User: The target is an XRE family transcriptional regulator from Pseudomonadota.

Target sequence: MTEQSRARSIEQTSDEKHPLRNLVDRHNGDTVPVNRSLTLSTTVRQLRLAAGLTLNQLAKRSALAPSTLSKIENGQMSPTYDSIVSLASGLGVDVGELFEGKSVPAISGRRAITRRGEGIKHSTGHYDYEMLCTDLANKKFVPLLSEIKANSTQSFSAMISHAGEEFFYVLSGEVTLHTEHYAPARLGPGDSCYFDSTMGHALVSTGDEPATVLWICSQVSGALAE

Starting minibinder: MTPAERQALAARLGRQIRERLVEILQRLQDAGDDSPQTRKFYSEVQDFLVFLAHHQHDPEPLADTLAGVERLLDAVRRAQ

This is the structural model for those sequences.
Amino acid sequence: MTEQSRARSIEQTSDEKHPLRNLVDRHNGDTVPVNRSLTLSTTVRQLRLAAGLTLNQLAKRSALAPSTLSKIENGQMSPTYDSIVSLASGLGVDVGELFEGKSVPAISGRRAITRRGEGIKHSTGHYDYEMLCTDLANKKFVPLLSEIKANSTQSFSAMISHAGEEFFYVLSGEVTLHTEHYAPARLGPGDSCYFDSTMGHALVSTGDEPATVLWICSQVSGALAE
Amino acid sequence: MTPAERQALAARLGRQIRERLVEILQRLQDAGDDSPQTRKFYSEVQDFLVFLAHHQHDPEPLADTLAGVERLLDAVRRAQ
Repeated sequence: MTEQSRARSIEQTSDEKHPLRNLVDRHNGDTVPVNRSLTLSTTVRQLRLAAGLTLNQLAKRSALAPSTLSKIENGQMSPTYDSIVSLASGLGVDVGELFEGKSVPAISGRRAITRRGEGIKHSTGHYDYEMLCTDLANKKFVPLLSEIKANSTQSFSAMISHAGEEFFYVLSGEVTLHTEHYAPARLGPGDSCYFDSTMGHALVSTGDEPATVLWICSQVSGALAE
Repeated sequence: MTPAERQALAARLGRQIRERLVEILQRLQDAGDDSPQTRKFYSEVQDFLVFLAHHQHDPEPLADTLAGVERLLDAVRRAQ
């Protein structure tokens, strides 16, 4: 009966407000009945129709048989992970957008506020990220606050690349942006850069102090297939 | 480990994290859970998947994340 240990790993992402833990504690059958019109099958159908695509056209774009897509849209088949990724790519959306199942856009004009320090924190080896405005779904871009550690010689020995576009604005400190095709660029407070993420890239701190940037990452279709 | 080996491991861990998160989302949808907490979780997973696509390059934090997501998936499986 060690209920406390099962929640520990979520906290290892350095996010004291990580709501994945709330779902671990969920039990039961006393919740309000769910609006089932926004299941995965319904969402795929709605996005297809909104894009003006026939079943056959989406099937072709997703590299799925039309009969498979029909079964998915009718709730007769639970798609595999690879099929879900292919559908997202064919629809031009991220995989997560397939699961946001809202039945009612009863009110337009969505807004989310994240107070200082209350974002969801995640560390990689070189960066401490704070994900902002995570309680608002279907955003066209994902805003991050990123702290780049002072010792950037921790060896970005390989640049990364992926689908999408990124923008950053330097709030404090100095950074050097390394990208394919260009000489490294030094950037200080007030400087910004927009780049195509398919180009190999790495951002490192140039100075003795950590650097902080506001980082914007686009939605990407097919990114999960990589 | 070489830099290339680290990058390959990070990519594998990232894919495993994405697969587990998608299974969790499918199971929550299939169970009909539309609570405010579940809707917030959907949006956070959505943002996190975009984050992983842009920033997955260190295997150690990714391995820790995968372990946590696996425990969450086990809990979701047990609740069903």

Model: All structures and effects here come from computational prediction, and none is confirmed by experiment.

User: Would the binder bind better or worse after D47→Y?

Model: Much better, by prediction. On the binder's second helix, D47 touches target T134 and V142 and forms a salt bridge with K139. Tyrosine gives up the bridge but also reaches target M131, P143 and L144, and hydrogen-bonds to the backbone of L132 and P143, as the binder repositions. This largely nonpolar site seems to suit a ring with a polar tip. The mutant becomes the parent sequence.

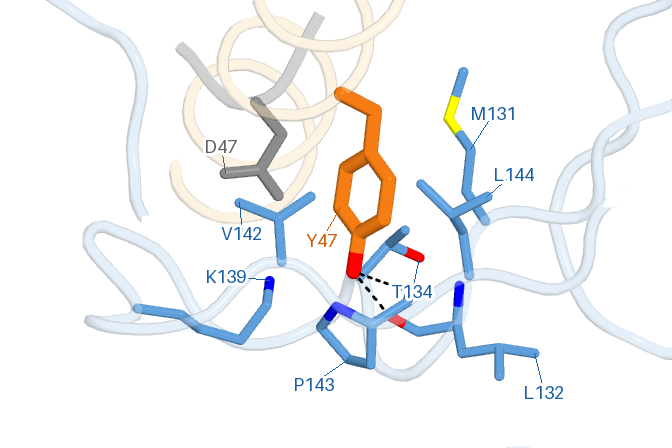
D47→Y amid target M131, L132, T134, K139 and V142 to L144, with the old side chain gray, the new one orange and target residues blue. Only one of the repeated predictions is pictured each time, with dashes for its possible hydrogen bonds; a bond that most other predictions lack is treated as absent in the text.

User: Imagine a binder that differs from the parent sequence only by R18→Y. How would its affinity compare?

Model: Its predicted affinity is far lower. From the first helix, R18 lies against target Y81 and L224 to E226, and hydrogen-bonds to the A223 backbone. Tyrosine keeps Y81 and L224 and adds V95, but loses the rest, and the binder shifts. Arginine's long, flexible donor probably holds the target's C-terminal end better. R18 stays.

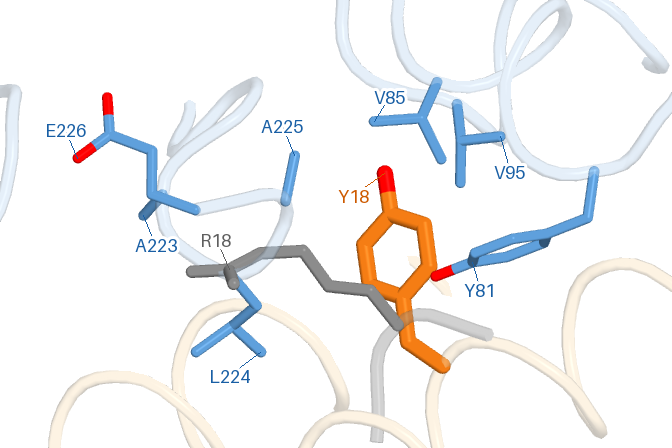
R18→Y near target Y81, V95 and A223 to E226.

User: Does V50→A strengthen binding?

Model: No, predicted binding stays about the same. V50, on the second helix, rests against target V142 and C217, while alanine only grazes them and V220. Those contacts apparently contribute little. The parent sequence is unchanged.

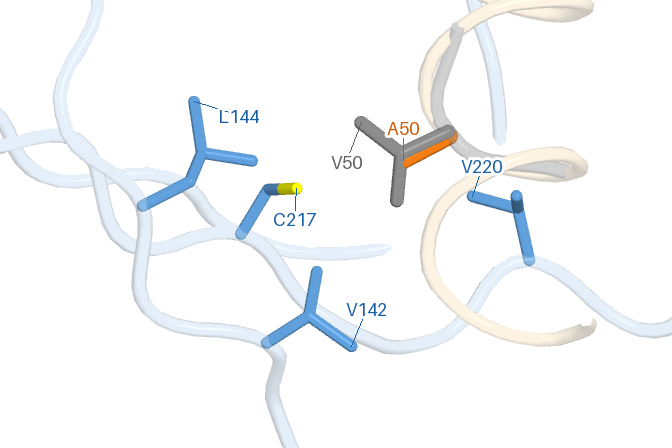
V50→A beside target V142, L144, C217 and V220.

User: Would the binder bind better or worse after H55→D and P61→A together?

Model: Far worse, according to the prediction. At the end of the second helix, H55 meets target Y127 and Y129, hydrogen-bonding to the latter. Aspartate keeps these contacts and adds a bond to target T124. On the third helix, alanine loses P61's contact with target T124 and H126, and the binder sits differently. A charge among aromatic rings or the missing proline could be responsible, but this trial cannot separate them. Neither mutation is kept.

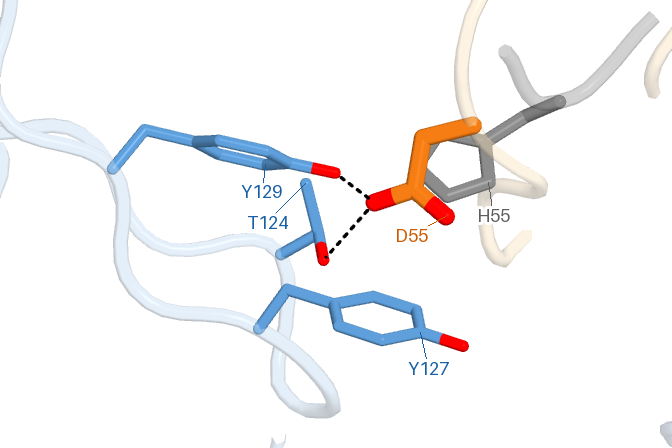
H55→D near target T124, Y127 and Y129.

User: Suppose the only change is Y47→W. How does affinity compare?

Model: It is predicted to be lower. Tryptophan still touches target M131 and L144, but leans toward H122 and Y129, losing tyrosine's backbone hydrogen bonds and its contacts from T134 to P143. Binder F48 also loses target H122 and M131, suggesting that the bigger ring crowds its neighbor. Y47 stays.

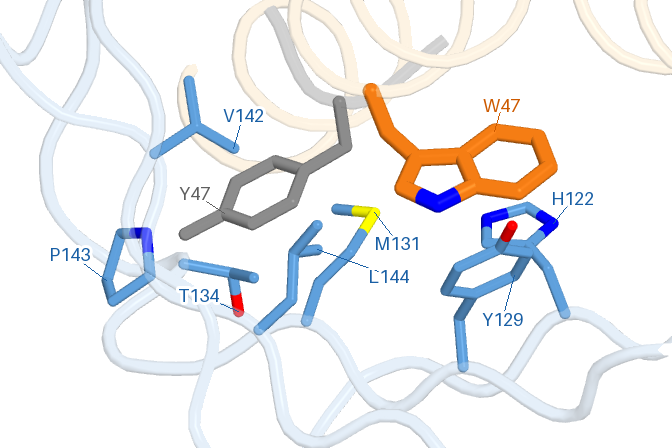
Y47→W among target H122, Y129, M131, T134 and V142 to L144.

User: Does R6→E strengthen binding?

Model: No, modelled binding is about the same. Early in the binder's first helix, neither residue makes a lasting contact with the target, which may be why reversing the charge matters so little. The parent sequence keeps R6.

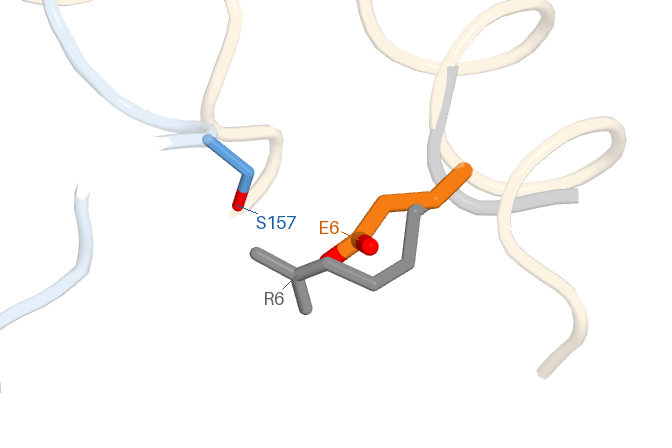
R6→E shown with target S157.

User: Would binding be better or worse after D64→E?

Model: Neither, it is expected to be similar. D64, on the third helix, touches target T124 and hydrogen-bonds to the G125 backbone. The longer glutamate keeps only the T124 contact, so that bond looks dispensable. The mutation is not carried forward.

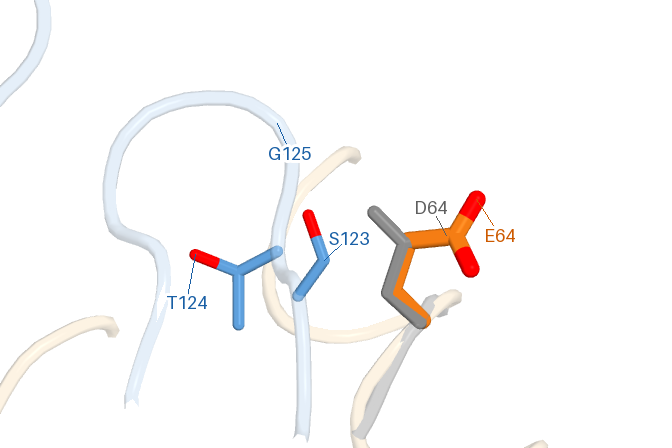
D64→E next to target S123, T124 and G125.

User: Imagine the parent sequence with both Q26→M and D30→E. How would its affinity compare?

Model: Predicted affinity is roughly unchanged. Both sit on the first helix. Q26 touches target L40 and hydrogen-bonds to S78, whereas methionine nestles against L40, I84 and F99. Glutamate loses D30's bond to the target's L40 backbone. Added nonpolar contact may offset the lost hydrogen bonds, or neither may matter much. The parent sequence stands.

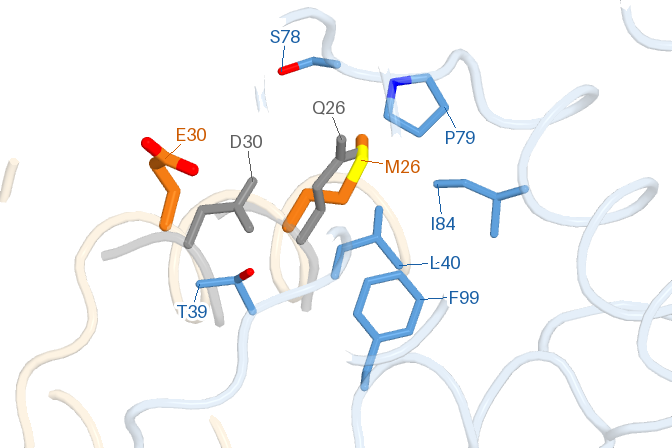
Q26→M and D30→E near target T39, L40, S78, P79, I84 and F99.

User: Do R15→D and R39→Q together strengthen binding?

Model: No, the prediction stays about level. On the first helix, R15 touches target Y81 and forms a salt bridge with D82. Aspartate loses both and lies near the like-charged target E226. On the second helix, R39 only brushes target T134 to A137, and glutamine settles against A137. The contacts do not explain why the unfavorable charge is tolerated. Neither mutation is adopted.

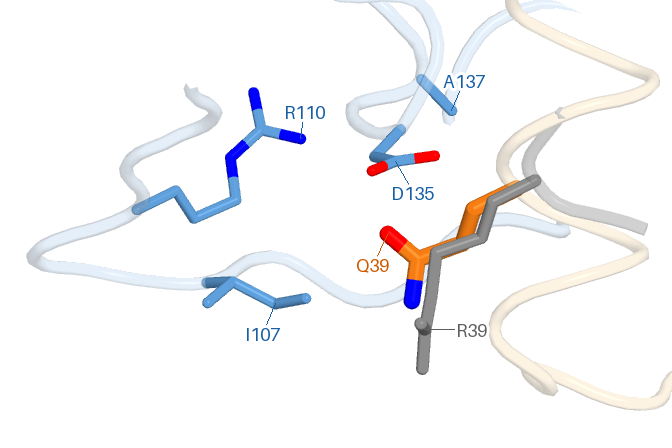
R39→Q shown with target I107, R110, D135 and A137.

User: Would the binder bind better or worse after A53→F?

Model: Neither, predicted binding is similar. A53, late in the second helix, touches target H162, and phenylalanine extends to V220 and A223 as well. Meanwhile, binder H54 loses its contact with target I160 and its hydrogen bond to E166, perhaps cancelling the gain. A53 stays.

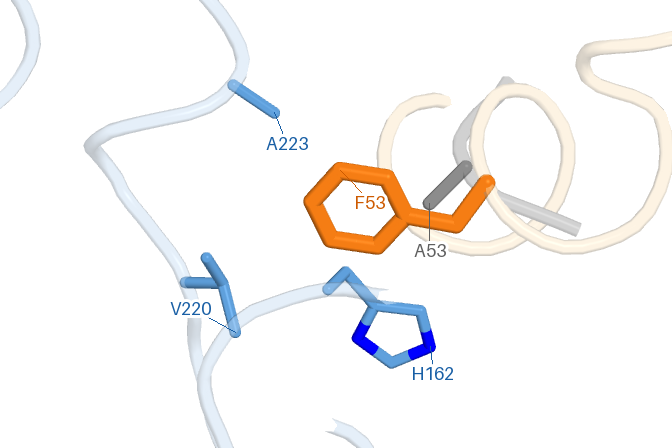
A53→F beside target H162, V220 and A223.

User: Picture a version that differs only by L49→P. How would its affinity compare?

Model: It is far lower in the prediction. L49 leans against target A223 and L224, while proline touches V220 and A223. The binder moves, and its R18 loses target Y81 and A225. Proline lacks the backbone NH that a helix needs, so it probably distorts the second helix, which carries much of the interface. L49 stays.

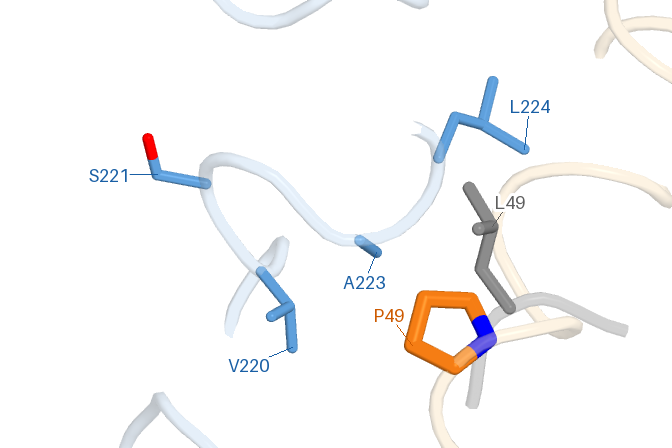
L49→P near target V220, S221, A223 and L224.

User: Does combining E44→Q with F48→M strengthen binding?

Model: Yes, it strengthens predicted binding. Both are on the second helix. Glutamine keeps E44's contact with target I120 without the charge, and methionine touches target H122 and M131 more lightly than F48 does. Elsewhere, binder F51 gains target L144, and binder H54 and R6 gain hydrogen bonds to target Y129 and S157, respectively, though Y47 loses its bond to target P143. Less charge or less crowding may help, but neither mutation can be credited alone. Both enter the parent sequence.

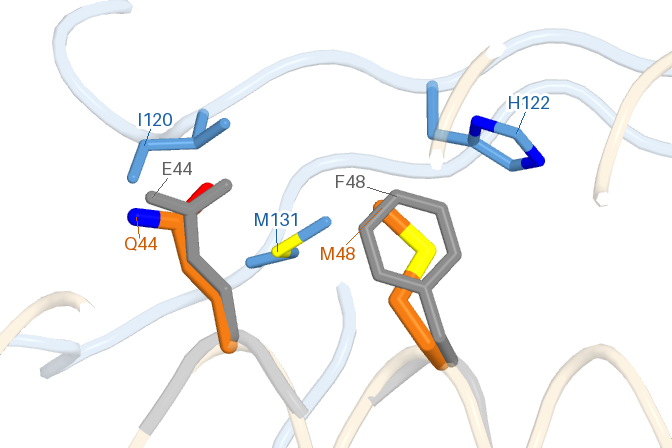
E44→Q and F48→M beside target I120, H122 and M131.

User: Would binding be better or worse after Q26→D and F51→L?

Model: Worse, the prediction suggests. In this parent sequence, Q26 hydrogen-bonds to target S78 and the P79 backbone and touches I84 and F99. The shorter aspartate retains only F99. On the second helix, F51 spans target H122, Y129, M131 and L144, while leucine reaches only H122 and Y129. Either loss of reach could account for the drop, and both mutations are discarded.

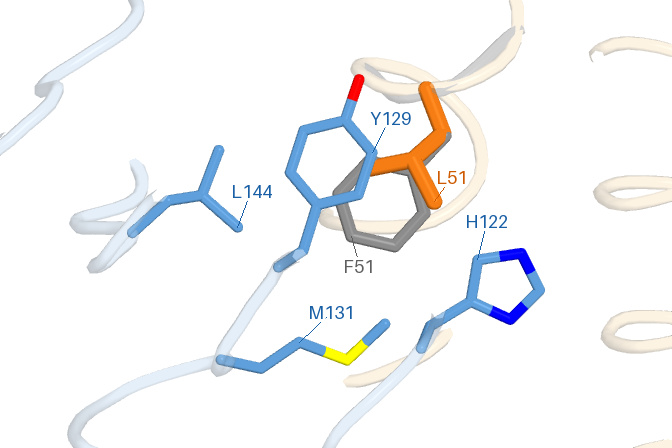
F51→L among target H122, Y129, M131 and L144.

User: Imagine the parent sequence with Y47→F and Q56→G. How would its affinity compare?

Model: The computed affinity is lower. Phenylalanine keeps most of Y47's contacts, but loses target K139 and, lacking the hydroxyl, the bond to the L132 backbone. In the loop after the second helix, glycine gives up Q56's bond to the target's S161 backbone and most of its contact with I160. The result fits a role for the hydroxyl, though a looser loop could also explain it. The parent sequence is retained.

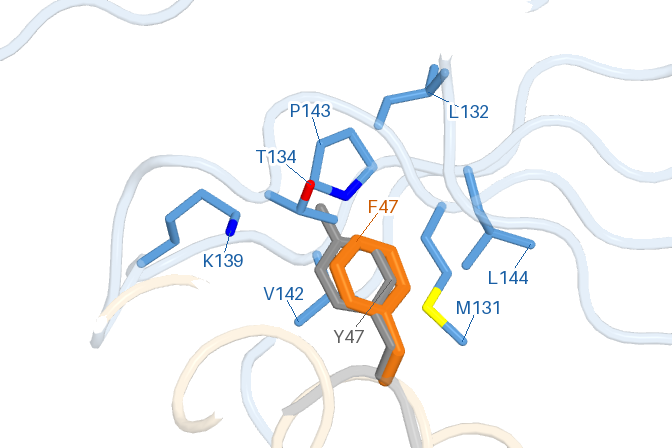
Y47→F amid target M131, L132, T134, K139 and V142 to L144.

User: Do V22→F and D58→E together strengthen binding?

Model: No, predicted binding gets weaker. On the first helix, V22 fits against target Y81, I84 and F99, and phenylalanine keeps these and adds T80. In the loop, D58 touches target H126 and F156 and hydrogen-bonds to S157, whereas glutamate only skims H126 and S155. Binder R6 also loses its bond to target S157. The loosened loop is a plausible cause, but the ring's bulk cannot be ruled out. Neither mutation is kept.

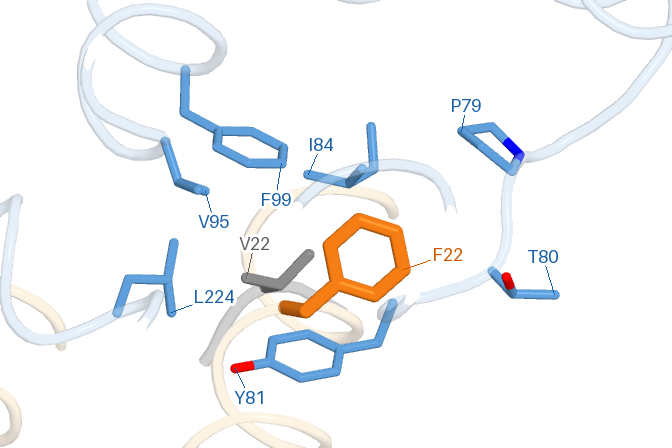
V22→F near target T80, Y81, I84, V95 and F99.

User: Which design is best overall, and what does this target want from a binder?

Model: The best carries D47→Y, E44→Q and F48→M. It is predicted to bind far better than the start, with a confidently modelled interface.

Final sequence: MTPAERQALAARLGRQIRERLVEILQRLQDAGDDSPQTRKFYSQVQYMLVFLAHHQHDPEPLADTLAGVERLLDAVRRAQ

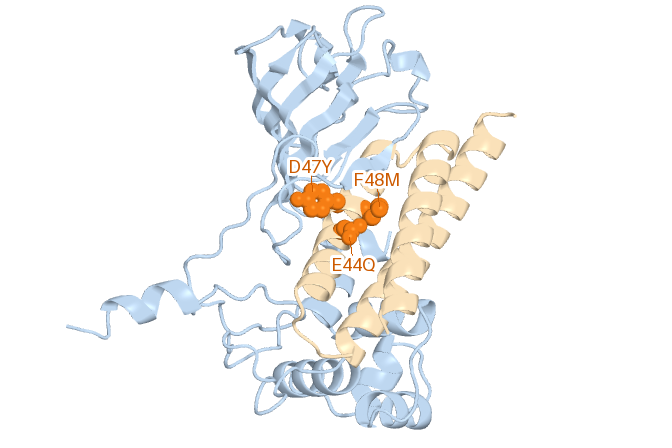
The whole final complex, with the target pale blue, the binder pale orange and the side chains that differ from the start as orange spheres.

The predictions most clearly favor tyrosine at binder position 47, with its ring among target M131, V142 and L144 and its hydroxyl within reach of the backbone. They also favor R18, long enough to hold the target's C-terminal end, a helix-compatible leucine at 49, and Q44 and M48 as a pair.

Evidence from paired mutations is less certain, but supports keeping an aromatic F51 by target H122 and Y129, a compact V22 and a long, uncharged residue at 26 by target I84 and F99, and H55, Q56, D58 and P61 around the binder's loop.

The changes tried at binder positions 6, 15, 30, 39, 50, 53 and 64 make little predicted difference, so an extra contact is not automatically a gain. The predictions argue against proline within the second helix, tyrosine at 18, and either aspartate or the bulkier tryptophan at 47.